# Nanobody variants against Tim8 B

The target is mitochondrial import inner membrane translocase subunit Tim8 B.

Target sequence: MAELGEADEAELQRLVAAEQQKAQFTAQVHHFMELCWDKCVEKPGNRLDSRTENCLSSCVDRFIDTTLAITSRFAQIVQKGGQ

Starting nanobody, numbered sequentially along the chain: QVQLQESGGGLVQPGGSLTLSCAASGYTDNVIASGWFRQAPGKENEGVAAIAFLGGDLTYADSVKGRFTISRDNAKDTVYLRMNSLKPEDTAIYYCASASLDPDTFPGDYYWGQGTQVTVSS

This is the structural model for those sequences.
């Protein structure tokens, strides 16, 4: 019987946590895409032109960047490192 | 607009534990981060803990690290602060804060609760 100690269990928990983090990130990007869809797409259709694709990509990127900036600001305030 | 309500404060002896709750209501779909802050009498407001909803990163003030745990229940729009090994210097009014991101406005909005008193006294 192989010895699966607490070190091996801890490594598995870290891998599971990493996969959960990826899933949360993906869900948030899908949420941003839904919001951006309403801004960028005026007519339903099977095909997106390049202007609409660029609008969607830029909108999602801006949401991600702003989200990261705001959460970094919160972390700075908590860490006392921020002024 | 988002409304925040803290609960769970009270009087506890040194070494005791409390769990604070911050329930969010209103337009909560775009809340992207929450945190706990506190103000003791005669002192400046200080950050205690924060959670980023994107990626789940947690941040703690050095004075509470290892004793306090922030967590979130997405289904209930509620953020928690579990406080263990409480000390008299943890006595303060604890405030919940959240940041939300509106697709039509940048950089976003910040919301604060009314506060809940935590008193650690023998």

All structures and changes in binding described here are computed predictions, and none has been measured.

## D29G/F106G

D29G/F106G leaves predicted binding about where it starts. The mutations strip side chains from CDR1 and CDR3, and neither design can be placed reliably on the target, so there are no contacts to compare. The starting nanobody remains the running best.

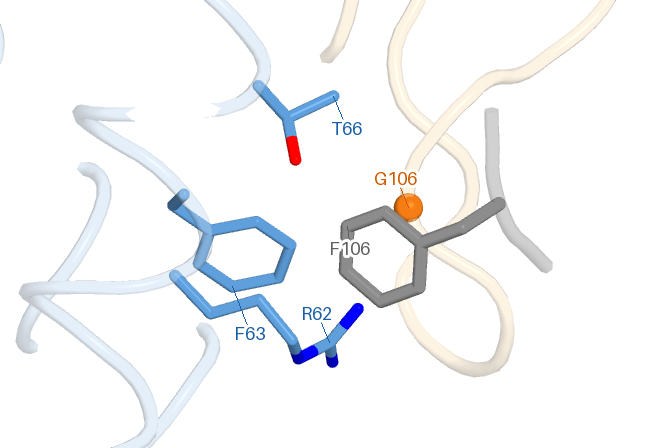
F106G near target Arg62, Phe63 and Thr66, with the old side chain in gray, the new one in orange and target residues in blue. The close-ups each come from a single predicted structure, whose polar contacts are dashed; the text goes by what most predictions agree on, which may be fewer bonds.

## D29R/F106L

Predicted affinity rises with D29R/F106L, which becomes the running best. The nanobody now settles into a defined pose. Its Arg29 lies against target His31, hydrogen-bonds to it and forms a salt bridge with Glu34, an acid that would tend to repel the original aspartate. Binder Leu106 only grazes target Thr66. The contacts point toward arginine, although this pair cannot separate the two effects.

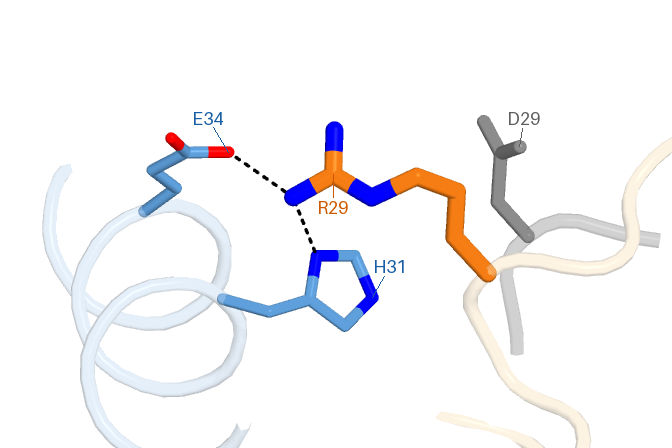
D29R with target His31 and Glu34.

## L54V/G108R

L54V/G108R comes out behind in the prediction, and the pose becomes uncertain. In the running best, CDR2 Leu54 rests against target Phe25, Gln28 and Thr67, while CDR3 Gly108 skims target Ile70. Valine may have too little reach, or arginine may bring unwelcome bulk and charge beside a hydrophobic residue.

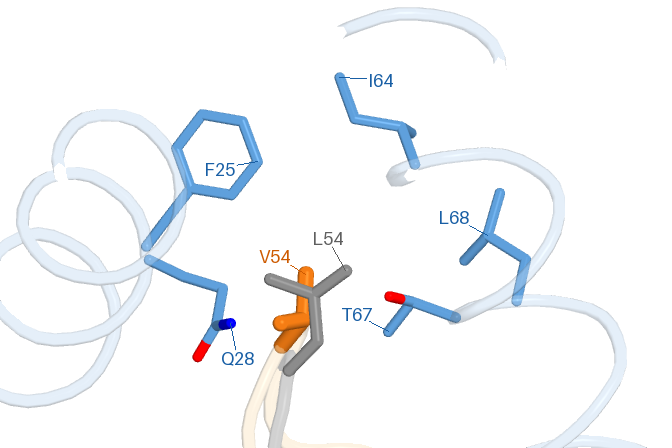
L54V among target Phe25, Gln28, Ile64, Thr67 and Leu68.

## G108L

G108L alone is predicted to be damaging. The light contact with target Ile70 gives way to a complex with no dependable pose. Since even a hydrophobic replacement fares poorly, the loop probably needs glycine's small size or backbone freedom.

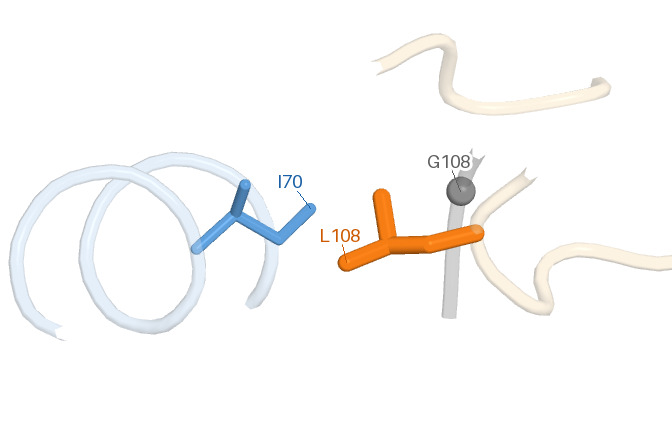
G108L beside target Ile70.

## R29G

With R29G, predicted affinity falls. Removing the arginine takes away its interactions with target His31 and Glu34, and the pose is no longer well defined. Binder Leu106 is still present, so it cannot sustain the earlier gain without Arg29.

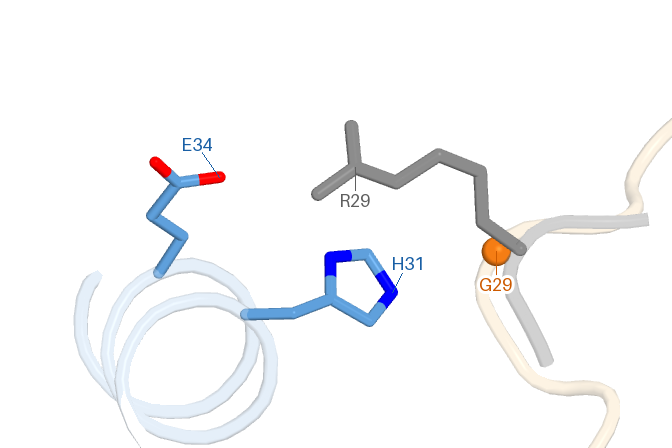
R29G with target His31 and Glu34.

## A33F/A52Q

A33F/A52Q falls far behind in the prediction. CDR1 Ala33 normally sits against target Phe74 and CDR2 Ala52 against target Thr71, but the variant has no reliable placement. Where a methyl group already reaches the target helix, a larger side chain plausibly crowds it, though either mutation could be responsible.

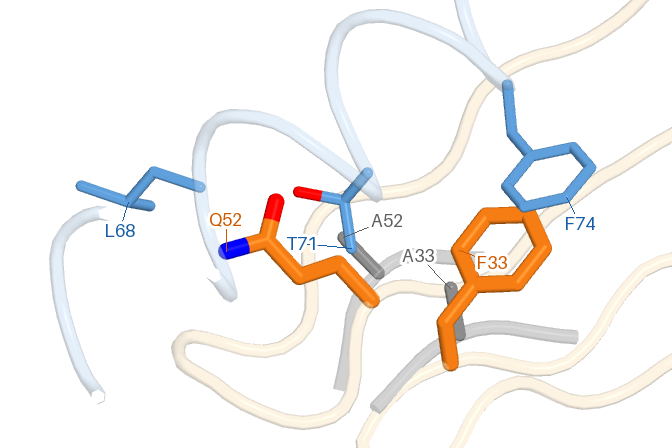
A33F/A52Q near target Leu68, Thr71 and Phe74.

## G35H/L54D

G35H/L54D is predicted to be severely damaging, and it too leaves the pose unresolved. Histidine adds a ring in CDR1 where Gly35 just brushes target Phe74. Aspartate puts a charge where binder Leu54 covers target Phe25, Gln28 and Thr67. Crowding and the cost of burying an acid are both plausible causes.

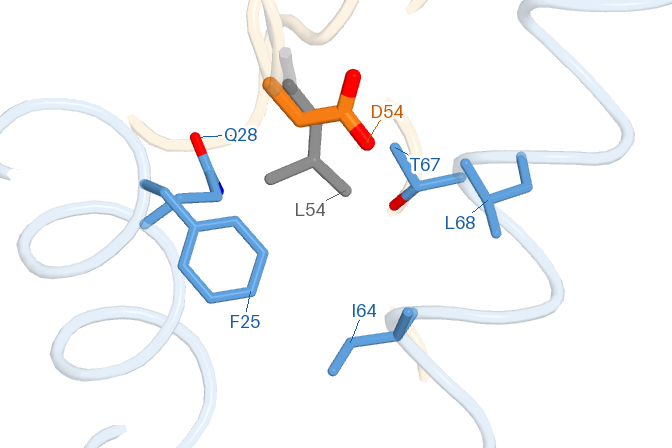
L54D, laid onto the earlier design's pose, with target Phe25, Gln28, Ile64, Thr67 and Leu68.

## G55L

Predicted affinity rises sharply with G55L, and the mutation is carried forward. CDR2 Gly55 offers only a glancing contact with target Gln21, whereas leucine lies against Phe25 and Leu68, apparently covering an unused hydrophobic patch. Neighboring Leu54 gains a backbone hydrogen bond to target Gln21 and a contact with Leu68. In CDR3, Leu101 reaches target Phe63, while Tyr110 loses target Ile70.

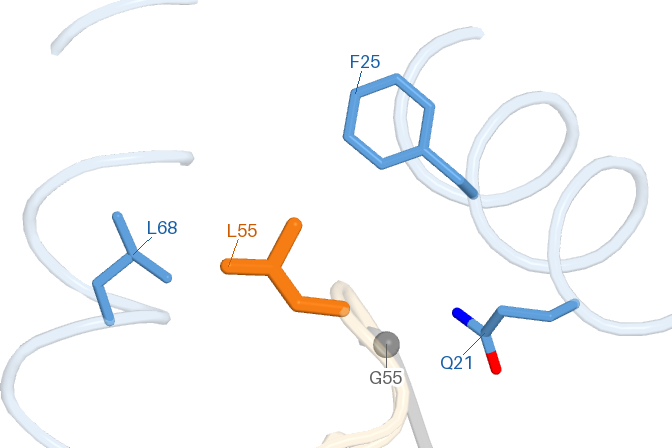
G55L with target Gln21, Phe25 and Leu68.

## A99V/P107E

A99V/P107E comes out ahead in the prediction and becomes the running best. In CDR3, valine turns alanine's faint contacts with target Ile70 and Phe74 into close packing. Glu107 only skims target Ile70, where proline also brushed Thr66. Binder Leu106 now meets target Arg62 and Phe63, although binder Glu46, Thr59 and Leu101 lose target Gly81, Val78 and Thr66, respectively. Better filling by valine is an appealing explanation, but removing proline may also let the loop adjust.

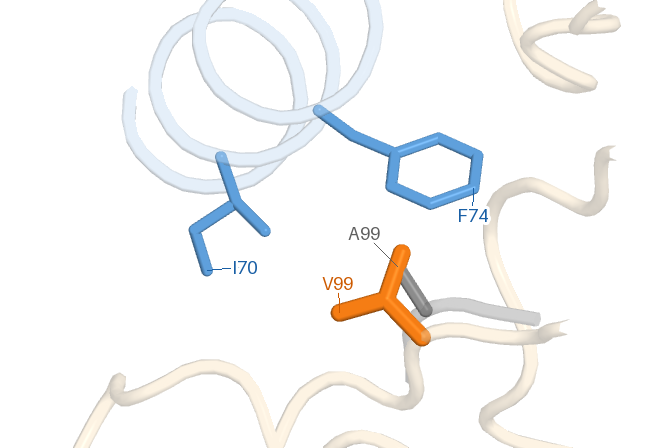
A99V with target Ile70 and Phe74.

## L106F

L106F is predicted to be tolerated, with no clear gain, so leucine stays. The restored phenylalanine keeps the contacts with target Arg62 and Phe63 and adds Thr66. In this background, the position seems to accept either hydrophobic side chain.

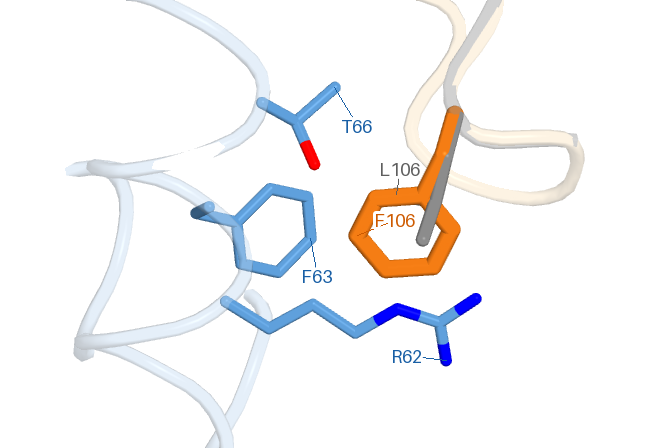
L106F with target Arg62, Phe63 and Thr66.

## L54Q/G108M

Predicted affinity drops steeply for L54Q/G108M, and no trustworthy pose remains. Glutamine puts a polar amide where leucine meets target Phe25, Gln28, Thr67 and Leu68. Methionine adds bulk beside target Ile70, where leucine has already fared badly. Both mutations may contribute.

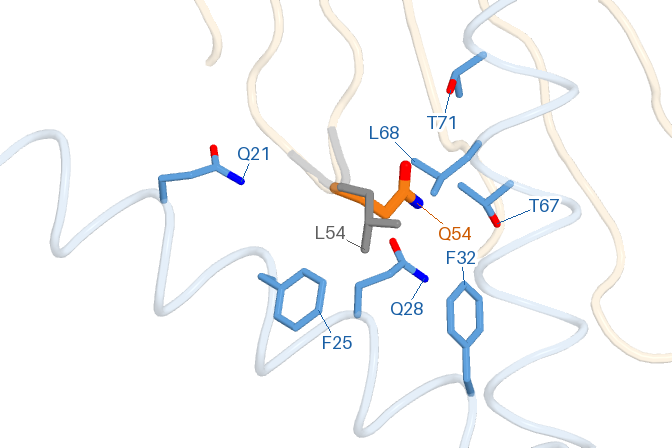
L54Q, laid onto the earlier design's pose, with nearby target residues including Phe25, Gln28, Thr67 and Leu68.

## L101V/L106I

The prediction puts L101V/L106I behind the running best. Binder Val101 keeps target Phe63 and adds Thr66 and Ile70, but Ile106 gives up Arg62 and Phe63 for marginal contact with Thr66 and Ile70. Binder Pro103 also loses target Leu35. Both replacements branch close to the backbone, which may reshape CDR3 unfavorably.

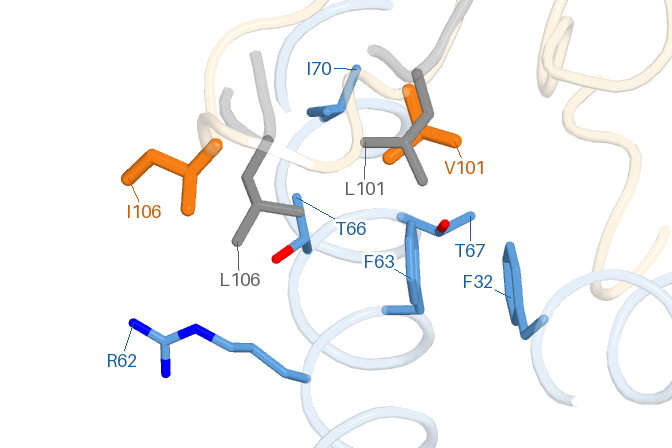
L101V/L106I with nearby target residues including Arg62, Phe63, Thr66 and Ile70.

## A52L/L54G

A52L/L54G lowers predicted affinity. Binder Leu52 keeps target Thr71 and adds Ala75, while Gly54 retains the backbone hydrogen bond to target Gln21 but none of leucine's packing. Binder Leu55, Ala97 and Pro103 lose target Leu68, Phe74 and Leu35, respectively, although Leu101 gains Thr66. Bulk at position 52 does not appear to replace what Leu54 provides.

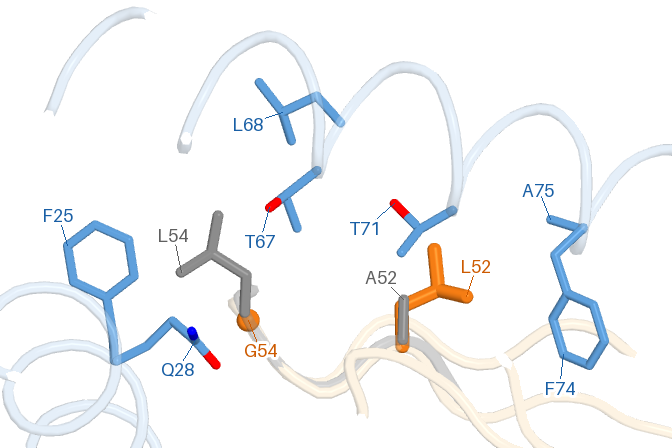
A52L/L54G with nearby target residues including Phe25, Gln28, Thr67, Leu68, Thr71 and Ala75.

## R29L/G108V

R29L/G108V is predicted to be damaging. Leu29 hardly reaches target His31 and can form neither the hydrogen bond nor the salt bridge to Glu34; binder Asn30 loses its bond to His31 too. Binder Val108 presses against target Ile70, and Leu101 gains Thr66 and Ile70, but Val99 loses Ile70 and Ala97 loses Phe74. Earlier single mutations suggest a cost at both positions.

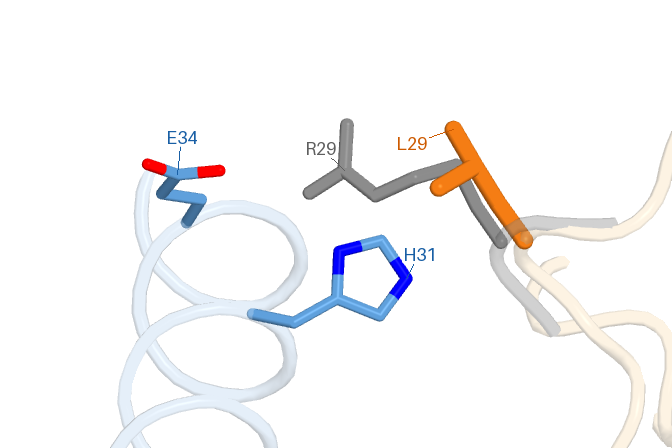
R29L with target His31 and Glu34.

## G56N/G108L

G56N/G108L comes out far behind in the prediction. Both new side chains make firmer contact than glycine, Asn56 in CDR2 with target Gln21 and Leu108 with target Ile70. However, binder Ala97 again loses Phe74 and Val99 loses Ile70, while Leu101 trades Phe63 for Ile70. The resemblance to the Val108 variant suggests that bulk here displaces the rest of CDR3. The share due to Asn56 is unknown.

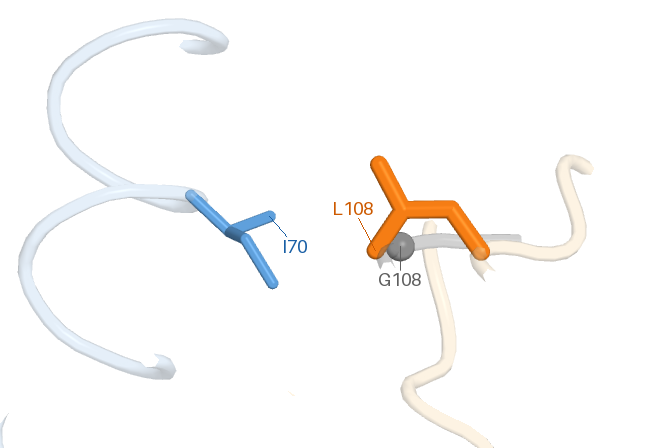
G108L against target Ile70.

## L55F

L55F makes little difference to predicted binding, and the running best keeps leucine. The ring covers the same target residues, Phe25 and Leu68, and framework Glu46 regains target Gly81. Hydrophobic coverage seems to matter more here than aromatic character.

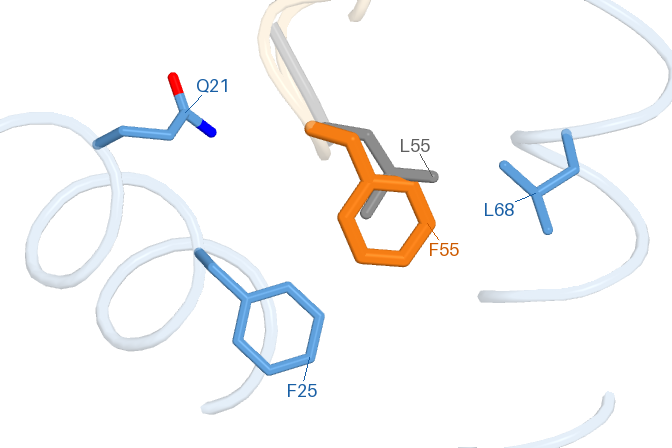
L55F with target Gln21, Phe25 and Leu68.

## L54Y/A97L

Predicted affinity declines with L54Y/A97L. Binder Tyr54 keeps the backbone bond to target Gln21 and the contacts with Phe25 and Gln28, but misses Thr67 and Leu68. CDR3 Leu97 meets target Phe74 as alanine does, while framework Phe37 loses that residue and Pro103 loses target Leu35. Either larger side chain may fit its space poorly.

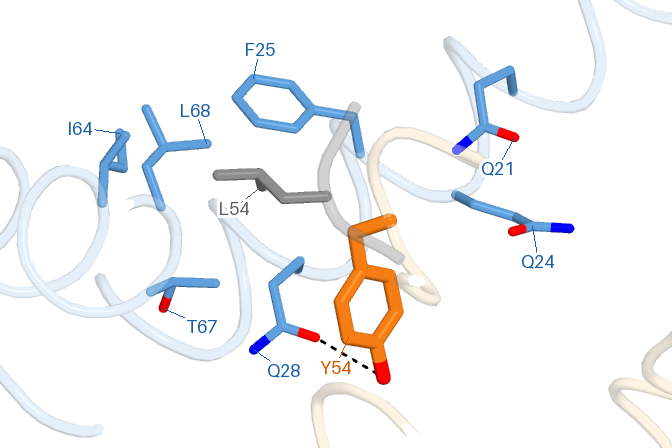
L54Y with nearby target residues including Gln21, Phe25, Gln28, Thr67 and Leu68.

## The final design

The best design overall carries D29R/G55L/A99V/F106L/P107E. It has a confidently modelled interface and comes out far ahead of the starting nanobody in the prediction.

Final sequence: QVQLQESGGGLVQPGGSLTLSCAASGYTRNVIASGWFRQAPGKENEGVAAIAFLLGDLTYADSVKGRFTISRDNAKDTVYLRMNSLKPEDTAIYYCASVSLDPDTLEGDYYWGQGTQVTVSS

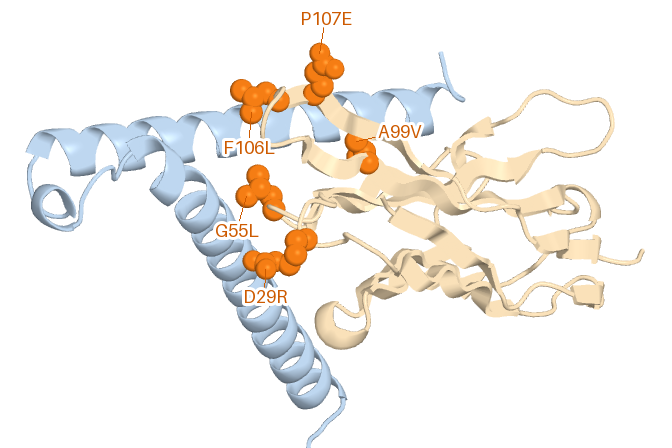
The final complex, with the target in pale blue, the binder in pale orange and side chains that differ from the start as orange spheres.

## What the target wants from a binder

The predictions favor hydrophobic coverage of the target's helices, with a polar anchor at His31 and Glu34. Binder Arg29 supplies that anchor, supported by Asn30. Target Phe25 and Leu68 call for a substantial hydrophobic side chain at binder position 55, either leucine or phenylalanine. Leucine is also the best-supported choice at 54, although every alternative there is tested alongside another mutation.

Along target Thr67, Ile70, Thr71 and Phe74, the modelled interface uses compact binder residues: Ile32, Ala33, Ala52, Ala97 and Val99. Binder Phe37 and Ala50 extend the coverage to target Val78. Target Phe63 is met by binder Leu101, Pro103 and a leucine or phenylalanine at 106.

The predictions argue most directly against removing Arg29 or enlarging Gly108. Paired mutations also caution against added bulk at binder positions 33, 35, 52, 56 and 97, polar residues at 54, and branching near the backbone at 101 and 106. A new contact is a poor guide by itself, since several variants gain one while their neighbors lose others and predicted affinity falls.